Mutating a minibinder against a Thermofilum ArsR family regulator

The target, from an ArsR family transcriptional regulator of Thermofilum sp.: MNAEEVLARKPWLLPFLYAILQGVEARAGPLSKALGVKRQVAKAALRELAKIGALEGYSLKRELAEWLERQSIAVKGRRALWRKGQTYVLAVARRNRVSIYTLPADLVDKVETLLKSCEEVSAADAASTLGCSPLAASRALQVLIVLGKVKRVGRLYRYA

The starting 90-residue minibinder: GVTPDDVIDLIIDALENGFTPESKEKLAEAMESLGYTESDIKEVLSGFSNEDNFTEDDIEALEKMQKNSDDPKAVKNFLLFFAALKKLQQ

In silico complex, binder last:
């Protein structure tokens, strides 16, 4: 099994892999509860993990778990973040699916720099300042929150 | 059949991937199946069809409603309110 190749093709598995790595049993109920997904989404993830031989009982195989621990990945709840070169891959577990966003690391760096110079900003203000869509700016802010560099206070974001 | 969960999911998908004529038609058909009037469908589409007015916080609000209610009337009223709010930002 080439774990890097699997994640490059199926990054939607990331929130499930990291939930299991952090001790959530590889079962539909616990994963559904931990990630806020419908059971059928968790079942689909489990089928894919079983297909690639990732599981031993309710846990990850040791070799896979060790490989995942060495990766440039950050996790916060239902959000898993993987840095692949100059790109962040942000996977967000939702009720009916996992959303995958790819963001240039450059955009994330610009948003971080903005927050270091402006005490607090909204996603809309960051977008206006940087010339990107509010959704792109808010995704970059979510990356920074997952990295522990930014926290949200109401509708504003501040450098942590 | 079509559920309020499906309507919200179609909105989130369109916000993430862009509103196309096809995604607008799919959303309109789903709303019609749930008994939305033509006027309500127009209002919801008008308020959501500019994805540049939305943030991840807006998607999270939609998800919260999706998780907390399967009542078609409650979801419709929420979507109409949300759509009206977004129009004021244009």
């Amino acid at each position: 099994m080439n774990a890097e190749e699997v994640l490059a093709r199926k990054p939607w598995l990331l929130p499930f892999l990291y939930a299991i790595l952090q001790g959530v049993e590889a079962r539909a109920g616990p994963l559904s509860k931990a990630l806020g997904v419908k059971r059928q989404v968790a079942k689909a993830a489990l089928r894919e993990l079983a297909k690639i031989g990732a599981l031993e009982g309710y846990s990850l195989k040791r070799e896979l778990a060790e490989w995942l621990e060495r990766q440039s990945i950050a996790v916060k709840g239902r959000r898993a973040l993987w840095r692949k070169g100059q790109t962040y891959v942000l996977a967000v577990a939702r009720r009916n699916r996992v959303s995958i966003y790819t963001l240039p690391a450059d955009l994330v760096d610009k948003v971080e720099t903005l927050l270091k110079s402006c005490e607090e900003v909204s996603a809309a203000d960051a977008a206006s300042t940087l010339g990107c869509s509010p959704l792109a700016a808010s995704r970059a802010l979510q990356v920074l929150i997952v990295l522990g560099k930014v926290k949200r206070v109401g509708r504003l974001y501040r450098y942590a | 059949g079509v559920t309020p969960d499906d309507v919200i999911d179609l909105i989130i998908d369109a916000l993430e991937n862009g509103f196309t004529p096809e995604s607008k038609e799919k959303l309109a058909e789903a709303m019609e199946s749930l008994g939305y009037t033509e006027s309500d469908i127009k209002e919801v589409l008008s308020g959501f069809s500019n994805e540049d007015n939305f943030t991840e916080d807006d998607i999270e609000a939609l998800e919260k409603m999706q998780k907390n209610s399967d009542d078609p009337k409650a979801v419709k009223n929420f979507l109409l309110f949300f759509a009206a709010l977004k129009k004021l930002q244009q």

The target site is rich in arginine. Its strands supply Arg79, Arg94, Arg97, Ser99, Tyr101 and Arg152, its loops Lys38, Arg78, Arg95 and Arg155, and a helical stretch Pro134, Leu135, Ser138 and Arg139. The binder meets it with helix 1, helix 4 and the loop preceding helix 4.

All structures and binding effects here are computed, not measured. Each mutant is built on the template, the best design so far, and compared with it. Replaced residues belong to the binder and their partners to the target.

The first mutant has glutamate in place of Asp5 and aspartate in place of Glu16. Asp5 pairs with Lys38 and Arg95, while Glu16 pairs with Arg94 and Arg97 and hydrogen-bonds to Ser99 and Tyr101. Affinity is estimated to be close to the template's, so the template stays. Glu5 keeps the same partners, and Asp16 trades Arg94 for Arg139. Preserving both charges probably makes the length changes tolerable.

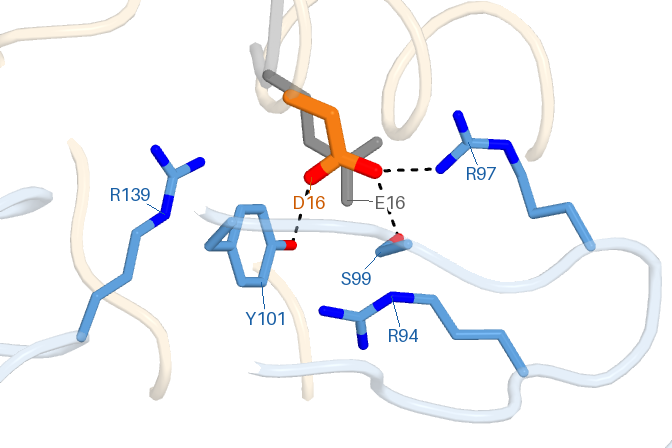
Aspartate in place of Glu16 near target Arg94, Arg97 and Arg139, with the old side chain gray, the new one orange and target residues blue. Only one of the repeated predictions is pictured each time, with dashes for its possible hydrogen bonds; only those that persist from model to model count as bonds in the text.

Aspartate in place of Glu16 returns, now with proline in place of Asp57, which pairs with Arg152 and hydrogen-bonds to Tyr157. The binder may well bind far more avidly, and this becomes the template. Asp16 gives up its salt bridges but holds Ser99 and Tyr101, Pro57 rests against Arg155, and binder Asp13, Asp52 and Thr55 gain packing. Proline may steady the start of helix 4, though it is never tested alone.

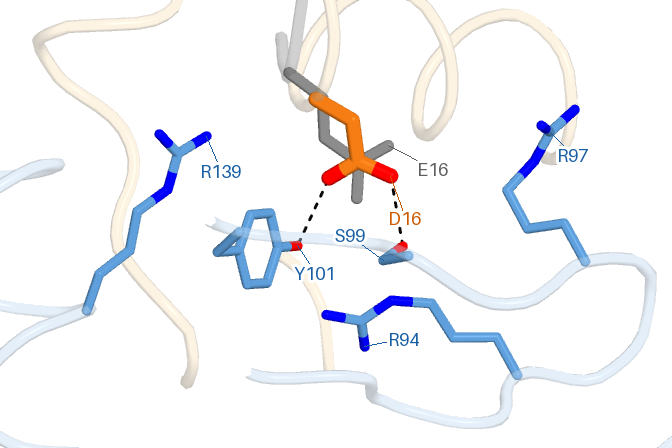
Aspartate in place of Glu16, with target Arg97, Ser99 and Tyr101.

Next come tyrosines in place of Phe54, which grazes Pro134 and Leu135, and Ile59, which lies against Arg94. The predicted grip is far looser, and no reliable binding pose emerges. A bulky ring at 59 may crowd Arg94.

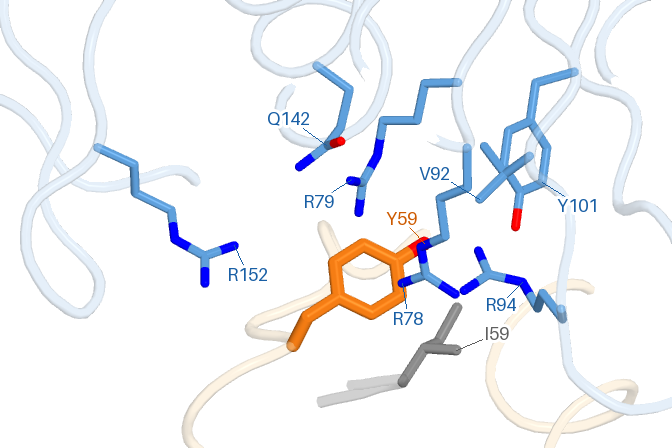
Tyrosine in place of Ile59, overlaid on the template's pose near target Arg94 and Gln142.

Now take asparagine in place of Asp13, a partner of Arg97, and arginine in place of Glu63, which pairs with Arg78 and Arg94. This probably leaves the binder binding much less tightly. Its placement is uncertain, plausibly because two acids disappear and a positive charge now faces arginines.

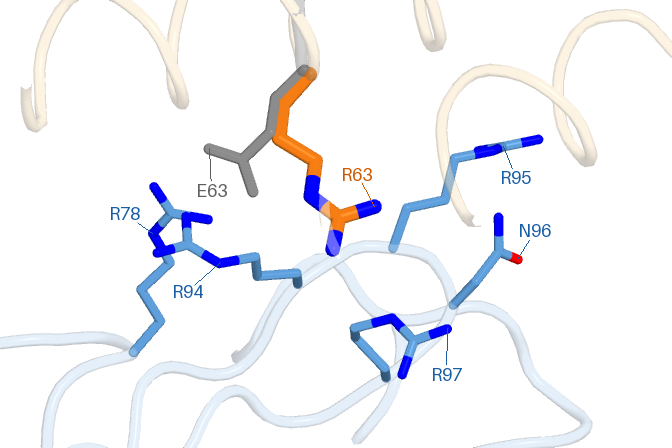
Arginine in place of Glu63, overlaid on the template's pose near target Arg78 and Arg94.

Another mutant has lysine in place of Leu15, which brushes Leu135 and Arg139, and leucine in place of Glu56, which pairs with Arg78, Arg79 and Arg94. Predicted recognition is far poorer, with no dependable pose. Leucine cannot balance that arginine cluster, and lysine may repel Arg139.

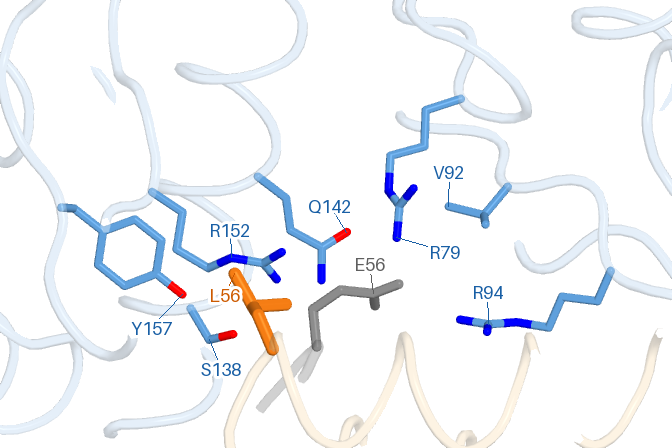
Leucine in place of Glu56, with target Arg79, Arg94 and Ser138.

Histidine in place of Asp9 comes with asparagine in place of Asp58. These aspartates pair with Arg97 and Arg155, respectively. Estimated affinity is far below the template's, and the docking is unresolved. Removing negative charge from both helices is the likely cost.

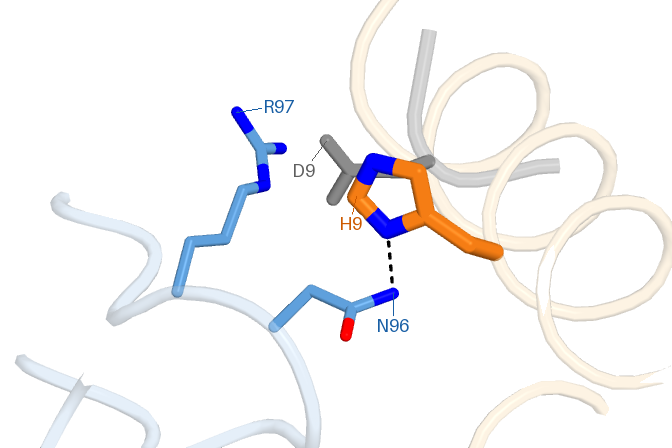
Histidine in place of Asp9, with target Asn96 and Arg97.

Tyrosine in place of Phe54, beside Pro134 and Leu135, is now joined by glutamine in place of Glu60, which bridges Arg79 and Arg152. The binder may well bind far less avidly, and it finds no convincing pose. Glutamine keeps the shape without the charge, but Tyr54 is also suspect, having appeared in two poor mutants.

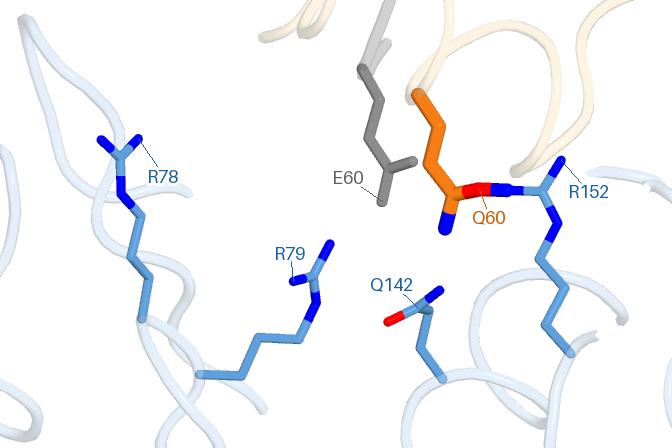
Glutamine in place of Glu60, with target Arg79 and Arg152.

On helix 1, leucine goes in place of Asp13, the Arg97 partner, and asparagine in place of Leu15, at the edge of Leu135. The modelled grip is much looser, with no trustworthy pose. Losing the charge at 13 could be responsible, as could losing nonpolar surface at 15.

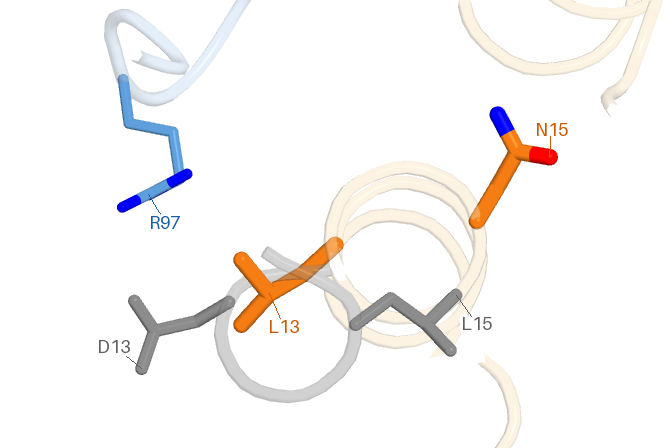
Leucine in place of Asp13 and asparagine in place of Leu15, with target Arg97.

Next, asparagine in place of Glu51, which only skims Leu135, accompanies aspartate in place of Glu60, the link between Arg79 and Arg152. Binding is probably far weaker. Asn51 still skims Leu135, but Asp60 keeps only Arg152, and binder Glu56 loses Arg78. Aspartate seems too short to span the pair.

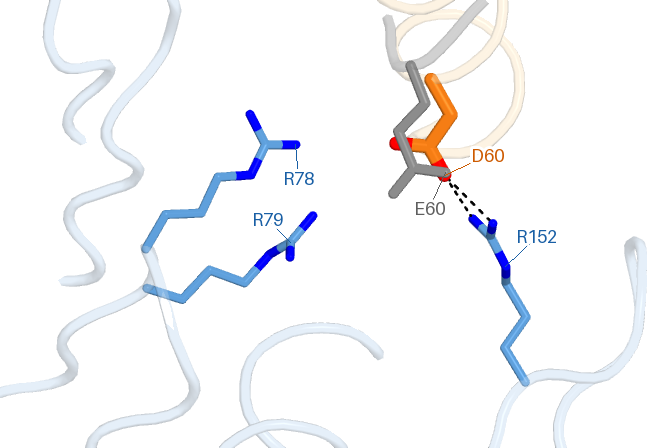
Aspartate in place of Glu60, with target Arg78, Arg79 and Arg152.

Consider asparagine in place of Asp52 and methionine in place of Gln66. Asp52 sits against Ser133 and makes a backbone hydrogen bond with Leu135, while Gln66 leans on Arg95. Predicted recognition is much poorer, and no pose is well defined. The old contacts offer no clear explanation.

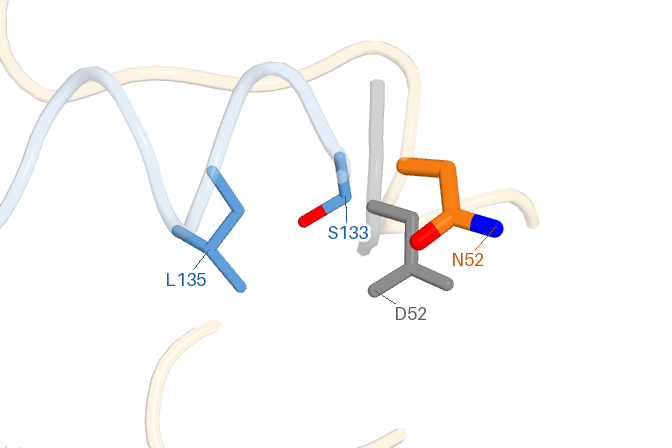
Asparagine in place of Asp52, overlaid on the template's pose near target Ser133 and Leu135.

Then comes tryptophan in place of Asp13, beside Arg97, with methionine in place of Asp16, which hydrogen-bonds to Ser99 and Tyr101. Affinity is estimated to be far lower, with no settled pose. Larger, greasier side chains probably suit this polar patch badly.

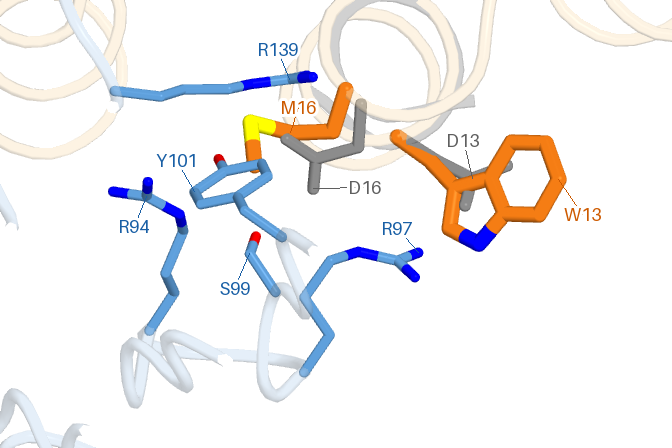
Tryptophan in place of Asp13 and methionine in place of Asp16, overlaid on the template's pose near target Arg97, Ser99 and Tyr101.

On helix 4, tyrosine goes in place of Glu56, at the arginine cluster, and phenylalanine in place of Ile59, against Arg94. The binder may well bind much less avidly, and its position is indeterminate. Aromatic rings can stack on arginine, but here that apparently cannot offset the lost charge and added bulk.

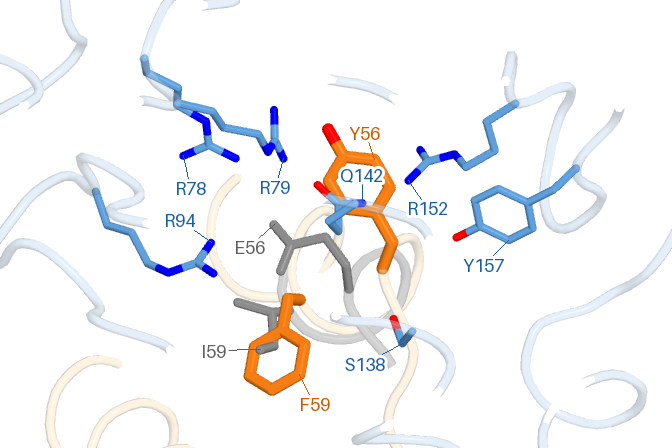
Tyrosine in place of Glu56 and phenylalanine in place of Ile59, overlaid on the template's pose near target Arg78, Arg79 and Arg94.

Tyrosine in place of Leu15, which lightly contacts Leu135 and Arg139, is paired with asparagine in place of Asp52, next to Ser133 and Leu135. The predicted grip is tighter, and this becomes the template. Tyr15 packs against Tyr101 and Leu135 and hydrogen-bonds to Arg139 through backbone, while Asn52 keeps the old contacts. The ring plausibly fills space that leucine leaves open, though neither mutation is isolated. Evidently Asn52 can be accommodated, which casts suspicion on Met66 earlier.

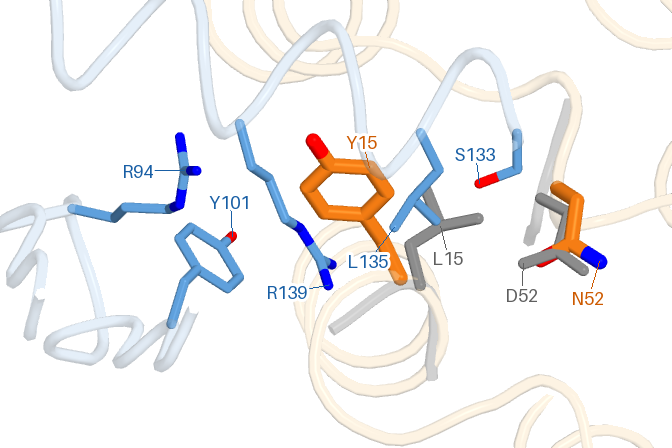
Tyrosine in place of Leu15 and asparagine in place of Asp52, with target Tyr101, Ser133, Leu135 and Arg139.

Glutamine in place of Glu51, near Leu135, now accompanies aspartate in place of Glu60, between Arg79 and Arg152. This probably leaves binding far weaker. Gln51 remains peripheral, and Asp60 takes Arg78 and Arg79 but drops Arg152. Binder Asn52 loses its backbone bond, and Arg97 switches from binder Asp9 to Asp16. Reach again seems to matter, although both Asp60 mutants also remove the charge at 51.

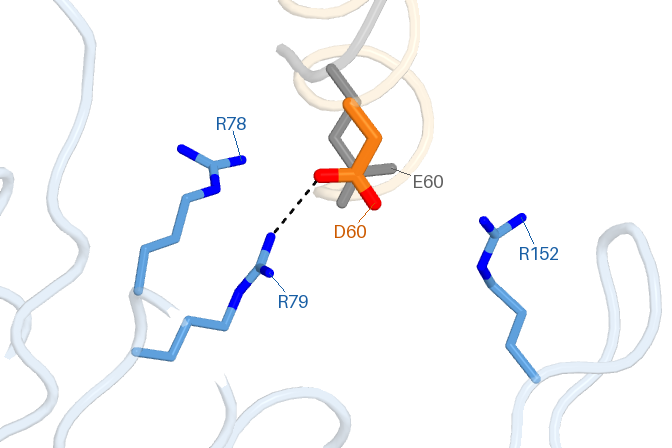
Aspartate in place of Glu60, alongside target Arg78, Arg79 and Arg152.

Another pairing is tyrosine in place of Asp16, which nestles against Ser99 and Tyr101, and methionine in place of Glu51, by Leu135. Predicted recognition is far poorer, without a credible pose. Tyrosine may be too large for position 16, and two more acids are gone.

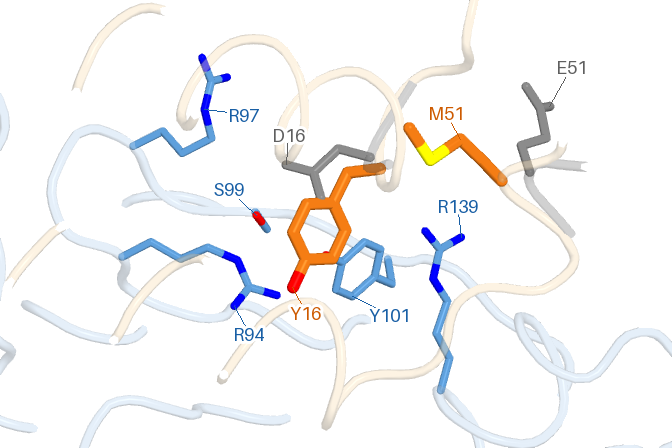
Tyrosine in place of Asp16 (paired with methionine in place of Glu51), overlaid on the template's pose near target Ser99 and Tyr101.

Glutamate in place of Asp58, the Arg155 partner, comes with glutamine in place of Glu63, which pairs with Arg78 and Arg94. Estimated affinity falls far below the template's. The binder shifts, Glu58 finds no lasting partner, and Gln63 holds Arg94 by a hydrogen bond and packing, without salt bridges. Binder Asp9 and Asn52 lose contacts too, suggesting that these acids help position the whole interface.

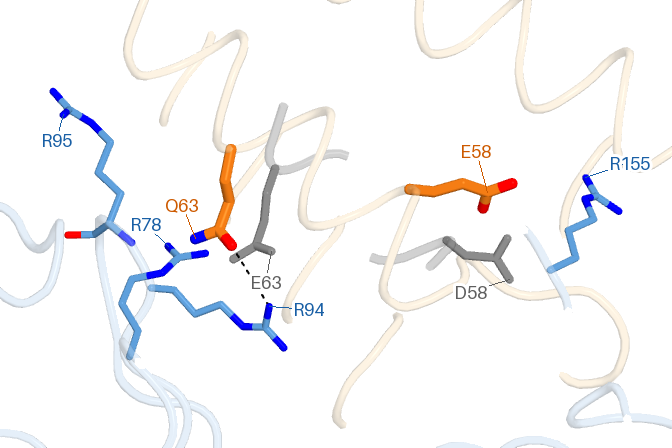
Glutamate in place of Asp58 and glutamine in place of Glu63, with target Arg78, Arg94 and Arg155.

Now take leucine in place of Glu60 and glutamine in place of Glu63, acids that together engage Arg78, Arg79, Arg94 and Arg152. The binder may well bind far less avidly, and no clear pose forms. Helix 4 likely loses too much of its charge complementarity.

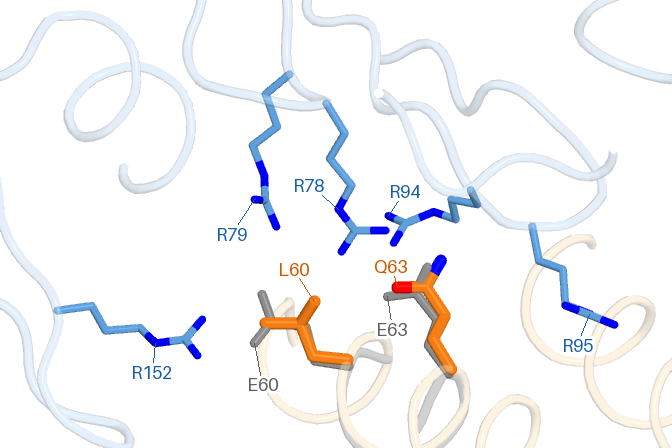
Leucine in place of Glu60 and glutamine in place of Glu63, overlaid on the template's pose near target Arg78, Arg79, Arg94 and Arg152.

Threonine in place of Ile12, which just reaches Arg94, Arg97 and Ser99, is combined with lysine in place of Gln66, against Arg95. The modelled grip is much looser, and the pose is unreliable. Lysine may repel Arg95, and threonine may weaken the packing around helix 1.

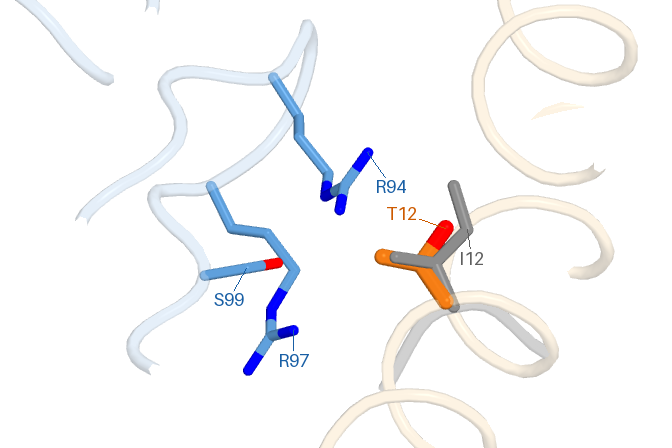
Threonine in place of Ile12, with target Arg94, Arg97 and Ser99.

The best design carries tyrosine in place of Leu15, aspartate in place of Glu16, asparagine in place of Asp52 and proline in place of Asp57. It is predicted to bind far better than the start, with a confidently modelled interface.

Its sequence: GVTPDDVIDLIIDAYDNGFTPESKEKLAEAMESLGYTESDIKEVLSGFSNENNFTEPDIEALEKMQKNSDDPKAVKNFLLFFAALKKLQQ

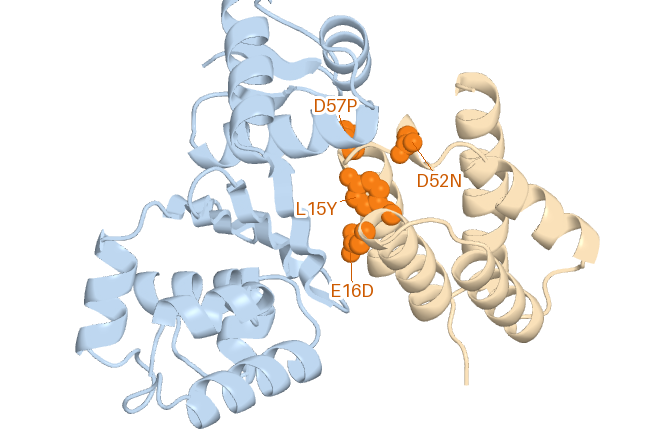
The final complex, with the target pale blue, the binder pale orange and side chains that differ from the start as orange spheres.

For this target, the predictions favor an acidic binder face. On helix 4, that means glutamates at 56, 60 and 63 for target Arg78, Arg79, Arg94 and Arg152, with Pro57 and Asp58 beside Arg155. On helix 1, it means an acid at 5 for Lys38 and Arg95, aspartates at 9 and 13 for Arg97, and a small acid at 16 for Ser99 and Tyr101. They also favor tyrosine at 15 against Tyr101 and Leu135, and a loop whose backbone at 52 meets Leu135.

Since the mutations come in pairs, individual blame is uncertain. Still, the predictions argue against adding positive charge, neutralizing the acids that hold the arginine cluster or Arg97, shortening Glu60, and putting bulky side chains at 13, 16, 56 or 59.